# A Nanobody Meets a Restriction Endonuclease

Our target is a restriction endonuclease from Bacillales, or possibly one domain of it. The site combines helices, loops and a short strand, mixing charged and hydrophobic side chains.

Here is the target: MIYKDNFFAVAECKRYSKTNKVTRPDIQKFHSAIIDCKADKGFFITTGEFTKYAESYVLDKPIKLINGEKLVEMIQHGTKFGANSYMKNLLE

And here is our starting nanobody: QVKLEESGGGSVQTGGSLRLTCAASGRTVSSFLTGWFRQAPGKEREFVSGITHTGGITGYADSVKGRFTISRDNAKNTVDLQMNSLKPEDTAIYYCAAEDLIGNLRRPDWYDYWGQGTQVTVSS

Predicted starting complex, target first:
């Protein structure tokens, strides 16, 4: 649960499964949690990947997805201004 | 880091066509969401079209569906908006925008990178 400058965000982390990607039902449960918490945005983070159906699902939802490749990039290079101003705001 | 430049704007008559190009530098267009937005005088910036970086999934505003087509060219590092059957109400400054994370295509406040815009004018 993350609060910054009248901005309420939640995050969920799912450990990478070598055989399983994060699926649309996983994201749908998270979307319900966002609604229940009355959050403005959610970040779903995985060390692995998302299915294309999970990715399609979020295109009209208040959810951003961070896969393992993007997570490593963020860790290795810190928070870039261009990478995501929301993530920079969350970390400050 | 990511720099976006729009081109292809101009003046056309009703029924005409224009092709807008968003050229990216610093990063590849396959690494971010790209959206086209427009702003007419006295109005708020509104979503026109968007394309995801992972699967070529596209979105369109209802007002442009069937007339506009968004496409990505990874080799040229561009995202294009082909605009056909143009109408006077399409007159606006068109902006290209980019976002690293997969998420909502339609909200301008969800995009971190913006071009400077290109004017499209459609006359009667």
């Amino acid at each position: 649960m993350i609060y910054k400058d009248n901005f309420f965000a939640v995050a969920e982390c799912k450990r990478y499964s070598k055989t399983n990607k994060v699926t649309r039902p996983d994201i749908q449960k998270f979307h319900s949690a966002i609604i229940d918490c009355k959050a403005d945005k959610g970040f779903f983070i995985t060390t692995g990947e998302f299915t294309k159906y999970a990715e399609s699902y979020v295109l009209d939802k208040p959810i951003k997805l961070i896969n393992g490749e993007k997570l490593v990039e963020m860790i290795q290079h810190g928070t870039k201004f261009g990478a995501n101003s929301y993530m920079k705001n969350l970390l400050e | 880091q990511v720099k976006l430049e729009e081109s292809g704007g101009g003046s056309v008559q009703t029924g005409g066509s224009l092709r807008l190009t968003c050229a990216a530098s610093g990063r590849t267009v396959s690494s971010f969401l790209t959206g086209w937005f427009r702003q007419a005088p006295g109005k708020e910036r509104e979503f026109v079209s968007g394309i995801t970086h992972t699967g070529g999934i596209t979105g369109y505003a209802d007002s442009v569906k069937g007339r506009f087509t968004i496409s990505r060219d990874n080799a040229k590092n561009t995202v294009d908006l082909q605009m056909n059957s143009l109408k006077p109400e399409d007159t606006a400054i068109y902006y290209c925008a980019a976002e690293d994370l997969i998420g909502n295509l339609r909200r301008p406040d969800w995009y971190d990178y913006w071009g400077q815009g290109t004017q499209v004018t459609v006359s009667s």

Every structure and binding outcome here is computed rather than measured. Residues are numbered sequentially along each chain, without an antibody scheme. Mutations fall in the binder's recognition loops, CDR1, CDR2 and CDR3, and each trial starts from the best design so far, the template.

## CDR3 and the target's lysines

We begin with Asp100Leu, which is predicted to enhance affinity. The aspartate only grazes target Lys70 and Asn84; with leucine, the backbone hydrogen-bonds to Lys70. Perhaps the uncharged side chain lets the loop settle better. We carry Leu100 forward.

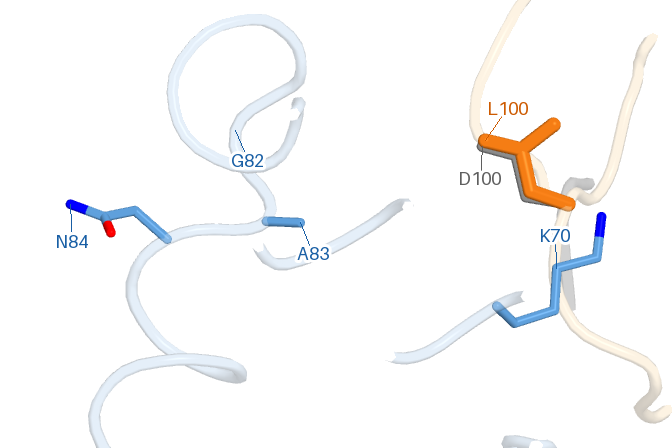
Asp100Leu, with the old side chain gray, the new one orange, and target residues, including Lys70 and Asn84, blue. In every panel, a dashed line is a polar contact in that particular model; the text goes by what most predictions agree on, which may be fewer bonds.

Against this template, Glu99Asp is predicted to leave a poorer binder. Glutamate forms a salt bridge with target Lys64. Aspartate is one carbon shorter, but it cannot be placed reliably, so the cause stays open. We keep the template.

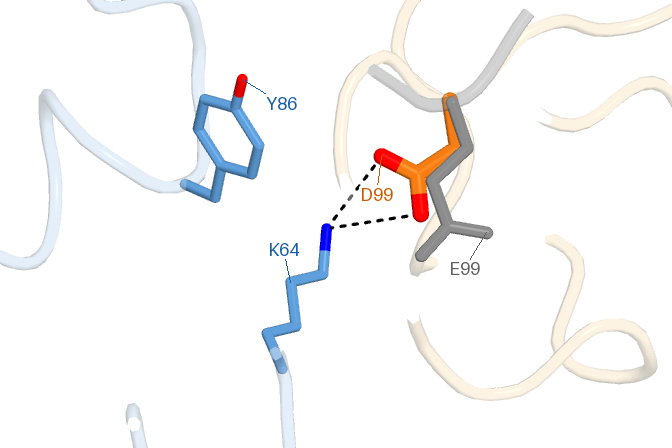
Glu99Asp with target Lys64 and Tyr86.

## Around target Leu59

The binder carrying Thr52Val, in CDR2, shows no real change in computed affinity. Valine swaps a hydroxyl for a methyl and still rests against target Leu59. Binder Thr54 gains a hydrogen bond to target Glu55, without evident benefit, and threonine stays.

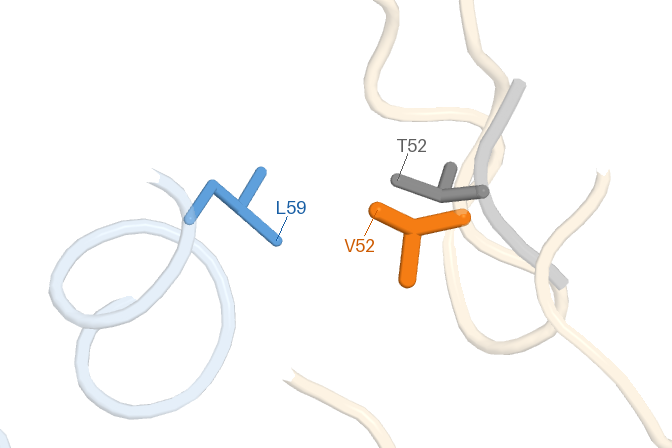
Thr52Val beside target Leu59.

The Thr52Ile mutant should also bind much as the template does. The larger side chain still meets target Leu59, and the same Thr54 bond appears, while binder Ile57 trades target Leu59 for Lys52. These shifts may cancel out, and we leave the mutation behind.

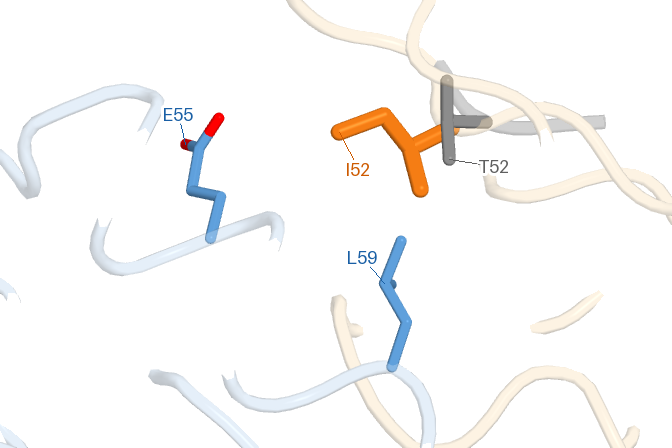
Thr52Ile with target Glu55 and Leu59.

With Glu99Asp and Leu105Met together in CDR3, the modelled interface binds worse. This time aspartate does bridge to target Lys64, and methionine preserves leucine's packing and backbone hydrogen bond with target Leu59. The contacts don't explain the loss, and neither mutation is kept.

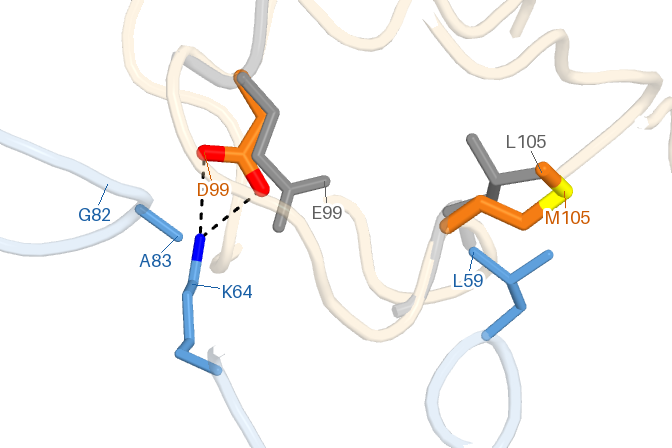
Glu99Asp and Leu105Met with target Leu59 and Lys64.

## CDR2 and target Glu55

Next comes Gly55Tyr, which the prediction classes as affinity-enhancing. Glycine has no lasting contact. Tyrosine hydrogen-bonds to target Lys21 and the Phe50 backbone, and lies against Thr51, Lys52 and Glu55. Binder Thr54 also gains contact with target Glu55, as does binder Ile57 with target Lys52. A broad ring with a polar tip seems to suit this patch, and Tyr55 joins the template.

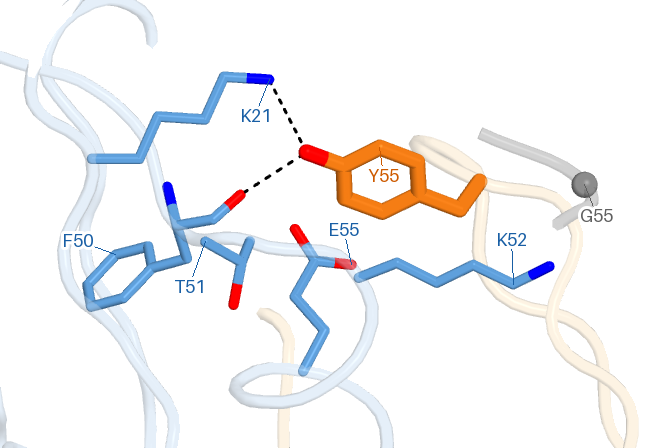
Gly55Tyr, with the old binder laid onto the new pose, among target Lys21, Phe50, Thr51, Lys52 and Glu55.

Tyr55Arg, paired with Leu100Glu in CDR3, is predicted to make a weaker binder. Arginine forms a salt bridge with target Glu55, but replaces the hydrogen bond to Lys21 with neighbouring positive charges. Glutamate trades leucine's backbone bond for a salt bridge to target Lys70 and touches Phe81, yet sits near negative Glu73. Binder Ser31, Thr54 and Ile57 lose contacts too. Repulsion may contribute at either position, and we discard both mutations.

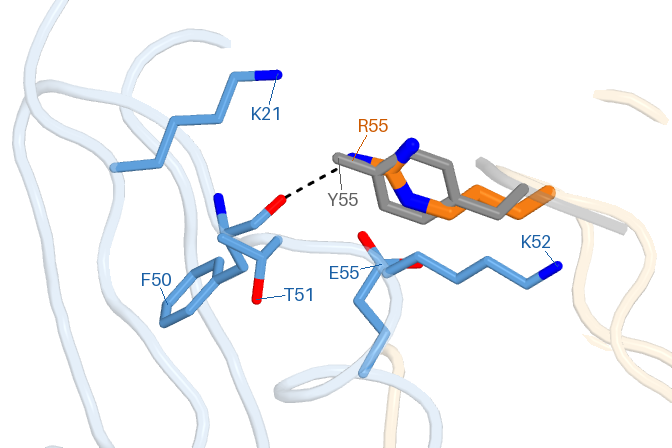
Tyr55Arg with target Lys21, Phe50, Lys52 and Glu55.

The Tyr55Ser mutant should bind far less avidly than the template. Serine hydrogen-bonds to target Glu55, but the ring's packing and the bonds to target Lys21 and Phe50 vanish, along with some packing by binder Ile57. A hydroxyl without the ring's reach appears insufficient, so tyrosine stays.

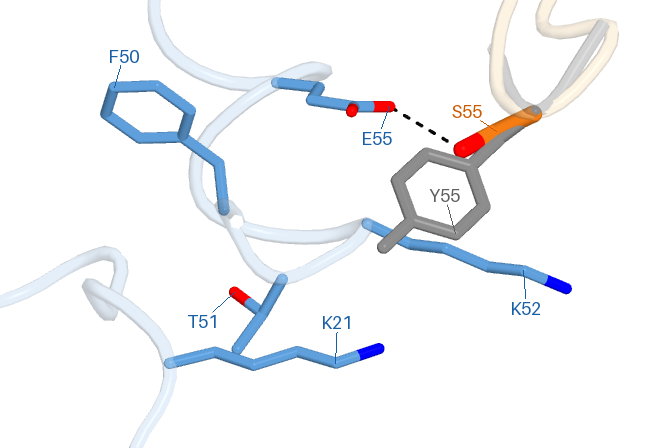
Tyr55Ser with target Lys21, Phe50 and Glu55.

## Along the target's helix and strand

For the Leu105His variant, in CDR3, the interface is expected to bind about the same. Histidine, like leucine, leans on target Leu59 and keeps the backbone-to-backbone hydrogen bond, which needs no particular side chain. The template stands.

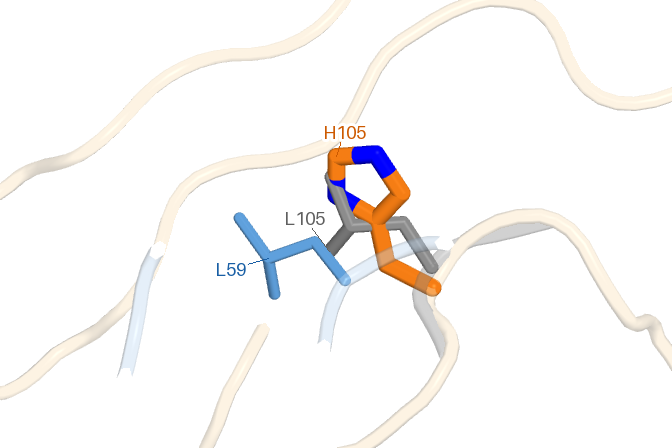
Leu105His beside target Leu59.

Leu101Gly is computed to lower affinity. This CDR3 leucine nestles against target Lys64, Ile66 and Lys70, whereas glycine merely brushes Leu65 and Lys70. Binder Leu100 and Ile102 also lose contacts. Remember that lysine has a long hydrocarbon stem, so this patch probably rewards hydrophobic cover. We retain leucine.

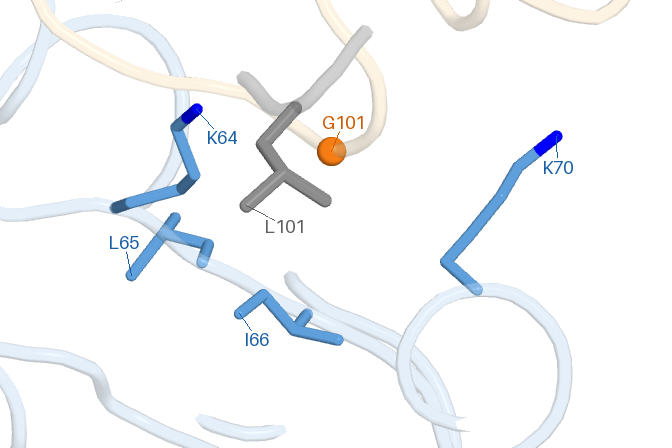
Leu101Gly with target Lys64, Leu65, Ile66 and Lys70.

Back in CDR2, Tyr55Asn is predicted to leave a poorer binder. Asparagine touches target Lys52 and hydrogen-bonds to Glu55, but misses Lys21 and Phe50, while binder Thr54 and Ile57 lose packing. Polarity alone again seems no substitute for the ring, which we keep.

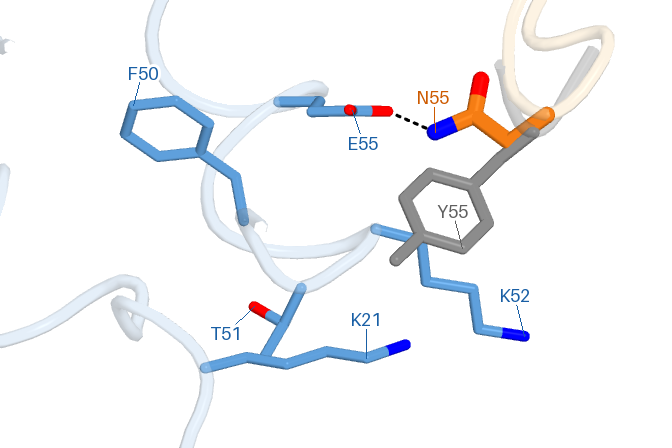
Tyr55Asn with target Lys21, Phe50, Lys52 and Glu55.

Compared with the template, the binder carrying Ile57Leu shows essentially unchanged predicted affinity. Both isomers lie against target Lys52, Glu55, Ser56 and Leu59, suggesting that the branch point matters little here. Isoleucine remains.

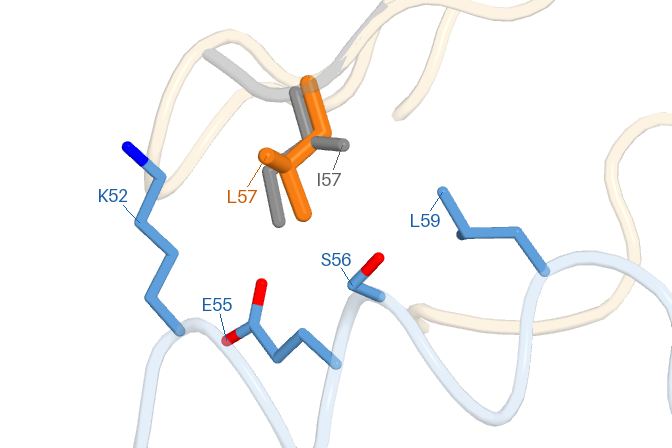
Ile57Leu with target Lys52, Glu55, Ser56 and Leu59.

The CDR3 mutant combining Ile102Val and Gly103Thr should bind less avidly. Valine keeps isoleucine's contacts with target Glu55 and Leu65, including the backbone bond to Leu65. Where glycine hardly touched, threonine hydrogen-bonds to the target Ile63 backbone and meets Lys64. But binder Trp110 loses its packing against that isoleucine and its backbone bond to that lysine. Threonine may be displacing it, though we cannot separate the mutations. Neither goes forward.

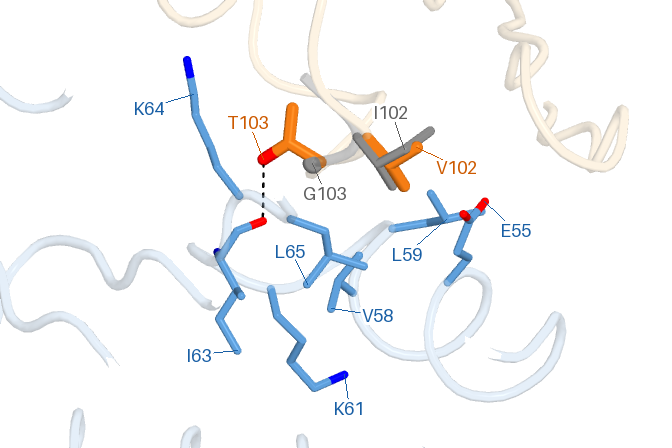
Ile102Val and Gly103Thr with target Glu55, Ile63, Lys64 and Leu65.

## The target's loops and Glu73

For the Arg107Val variant, also in CDR3, the modelled interface binds much as before. Arginine only skims target Pro62, and valine finds no steady partner, so little seems at stake. Binder Asp112 gains contact with target Asn84, while binder Leu100 loses its bond to target Lys70. The template is unchanged.

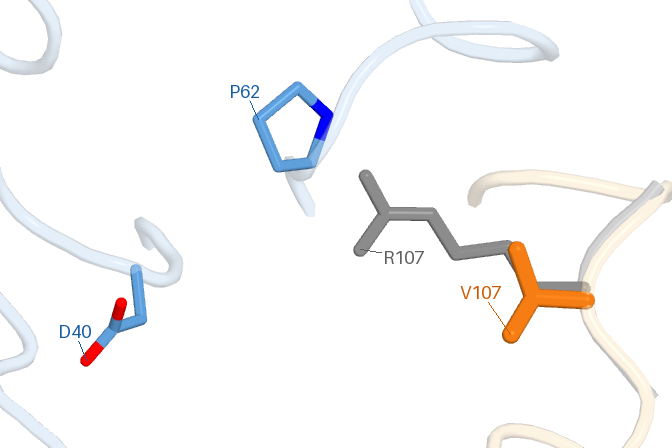
Arg107Val with target Asp40 and Pro62.

Tyr55Val in CDR2 with Asn104Ser in CDR3 is predicted to lower affinity sharply. In the template, the asparagine rests on target Leu59 and Asp60 and hydrogen-bonds to the Lys61 backbone. Neither new residue can be positioned with confidence. Losing tyrosine is a plausible cause, given its other replacements, but serine may contribute. We drop both.

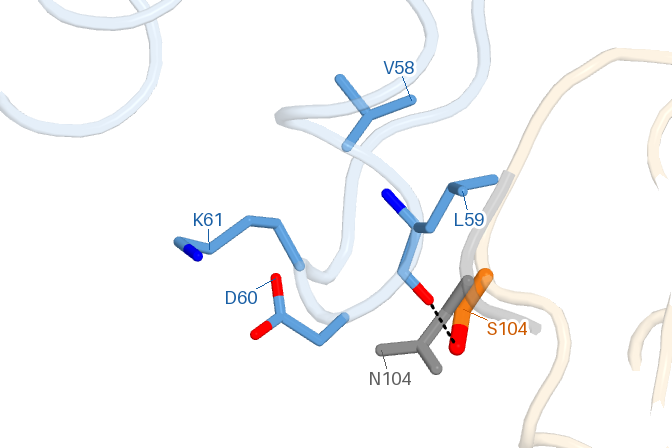
Asn104Ser with target Val58, Leu59, Asp60 and Lys61.

In CDR1, Arg27Tyr is predicted to leave a much poorer binder. Arginine, although close to positive target Lys70, forms a salt bridge with Glu73. Tyrosine just grazes target Phe81, and a new contact between binder Leu100 and target Tyr86 does not compensate. The charge pair probably matters, and arginine stays.

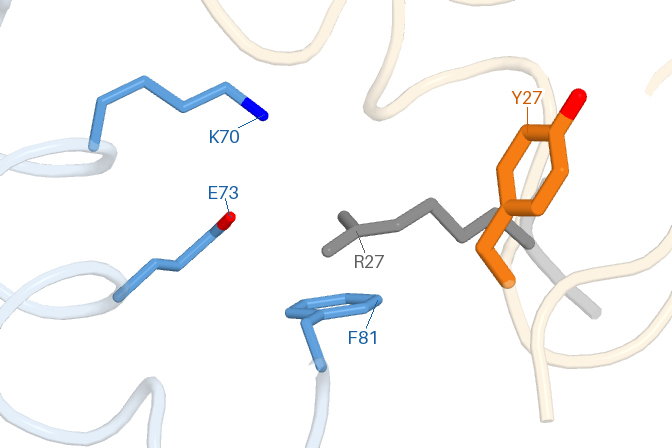
Arg27Tyr with target Lys70, Glu73 and Phe81.

## Target Leu59 and Lys64

The binder carrying Thr52Ile and Ile57Tyr shows a large loss of computed affinity. Both original CDR2 residues touch target Leu59, and neither replacement has a dependable placement. Since Thr52Ile alone is tolerated on an earlier template, suspicion falls on the bulky tyrosine or the combination. We keep neither.

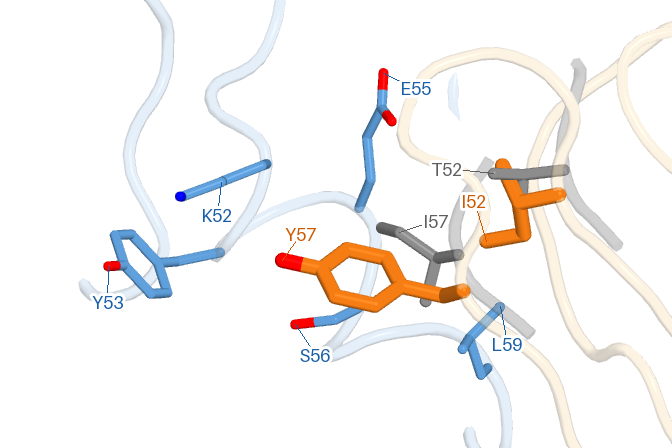
Thr52Ile and Ile57Tyr with target Lys52, Glu55, Ser56 and Leu59.

The CDR3 mutant combining Glu99Leu and Leu105Ser should bind more avidly than the template. Yet Leu99 gives up the salt bridge to target Lys64 and has no steady contact. Ser105 keeps the backbone bond to target Leu59 but loses the packing, and binder Trp110 loses its backbone bond to target Lys64. The contacts do not explain the gain, and neither mutation can claim it alone. We adopt both.

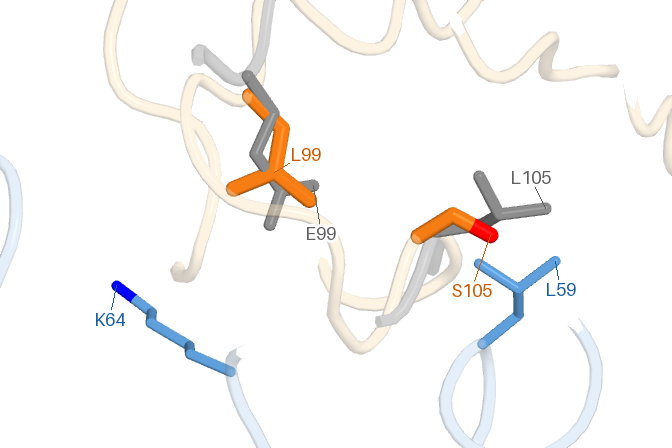
Glu99Leu and Leu105Ser with target Leu59 and Lys64.

## The whole interface

That brings us to the best design overall: QVKLEESGGGSVQTGGSLRLTCAASGRTVSSFLTGWFRQAPGKEREFVSGITHTYGITGYADSVKGRFTISRDNAKNTVDLQMNSLKPEDTAIYYCAALLLIGNSRRPDWYDYWGQGTQVTVSS

It carries Gly55Tyr, Glu99Leu, Asp100Leu and Leu105Ser. It is predicted to bind far better than the starting nanobody, with moderate confidence in the modelled interface.

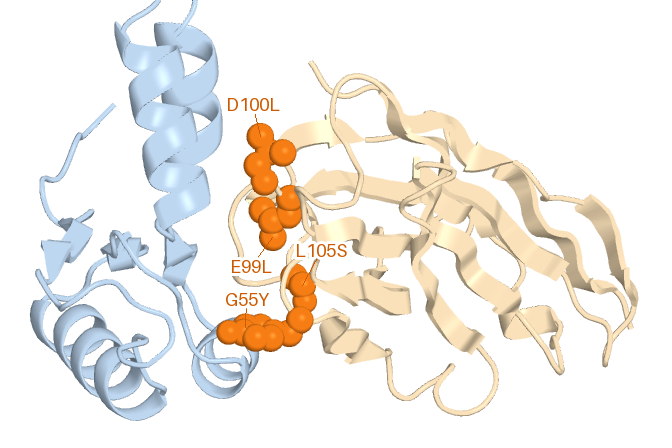
The final complex, with the target pale blue, the binder pale orange, and side chains that differ from the start as orange spheres.

So what does this target want? In CDR2, the predictions favor tyrosine at binder position 55, reaching target Lys21 and Phe50, with isoleucine or leucine at 57. In CDR1, they favor Arg27 opposite target Glu73.

In CDR3, they favor leucines at 100 and 101, and Leu99 together with Ser105. Binder Ile102 and Ser105 supply backbone hydrogen bonds, while Asn104 and Trp110 add packing, though those last two are never varied alone. Binder positions 52, 105 and 107 tolerate the single substitutions tried.

The predictions disfavor small residues at binder position 55, glycine at 101, aspartate at 99 and tyrosine at 27. More tentatively, because the evidence comes from paired mutations, they argue against extra bulk at 57 or 103, and against new salt bridges that also bring like charges together.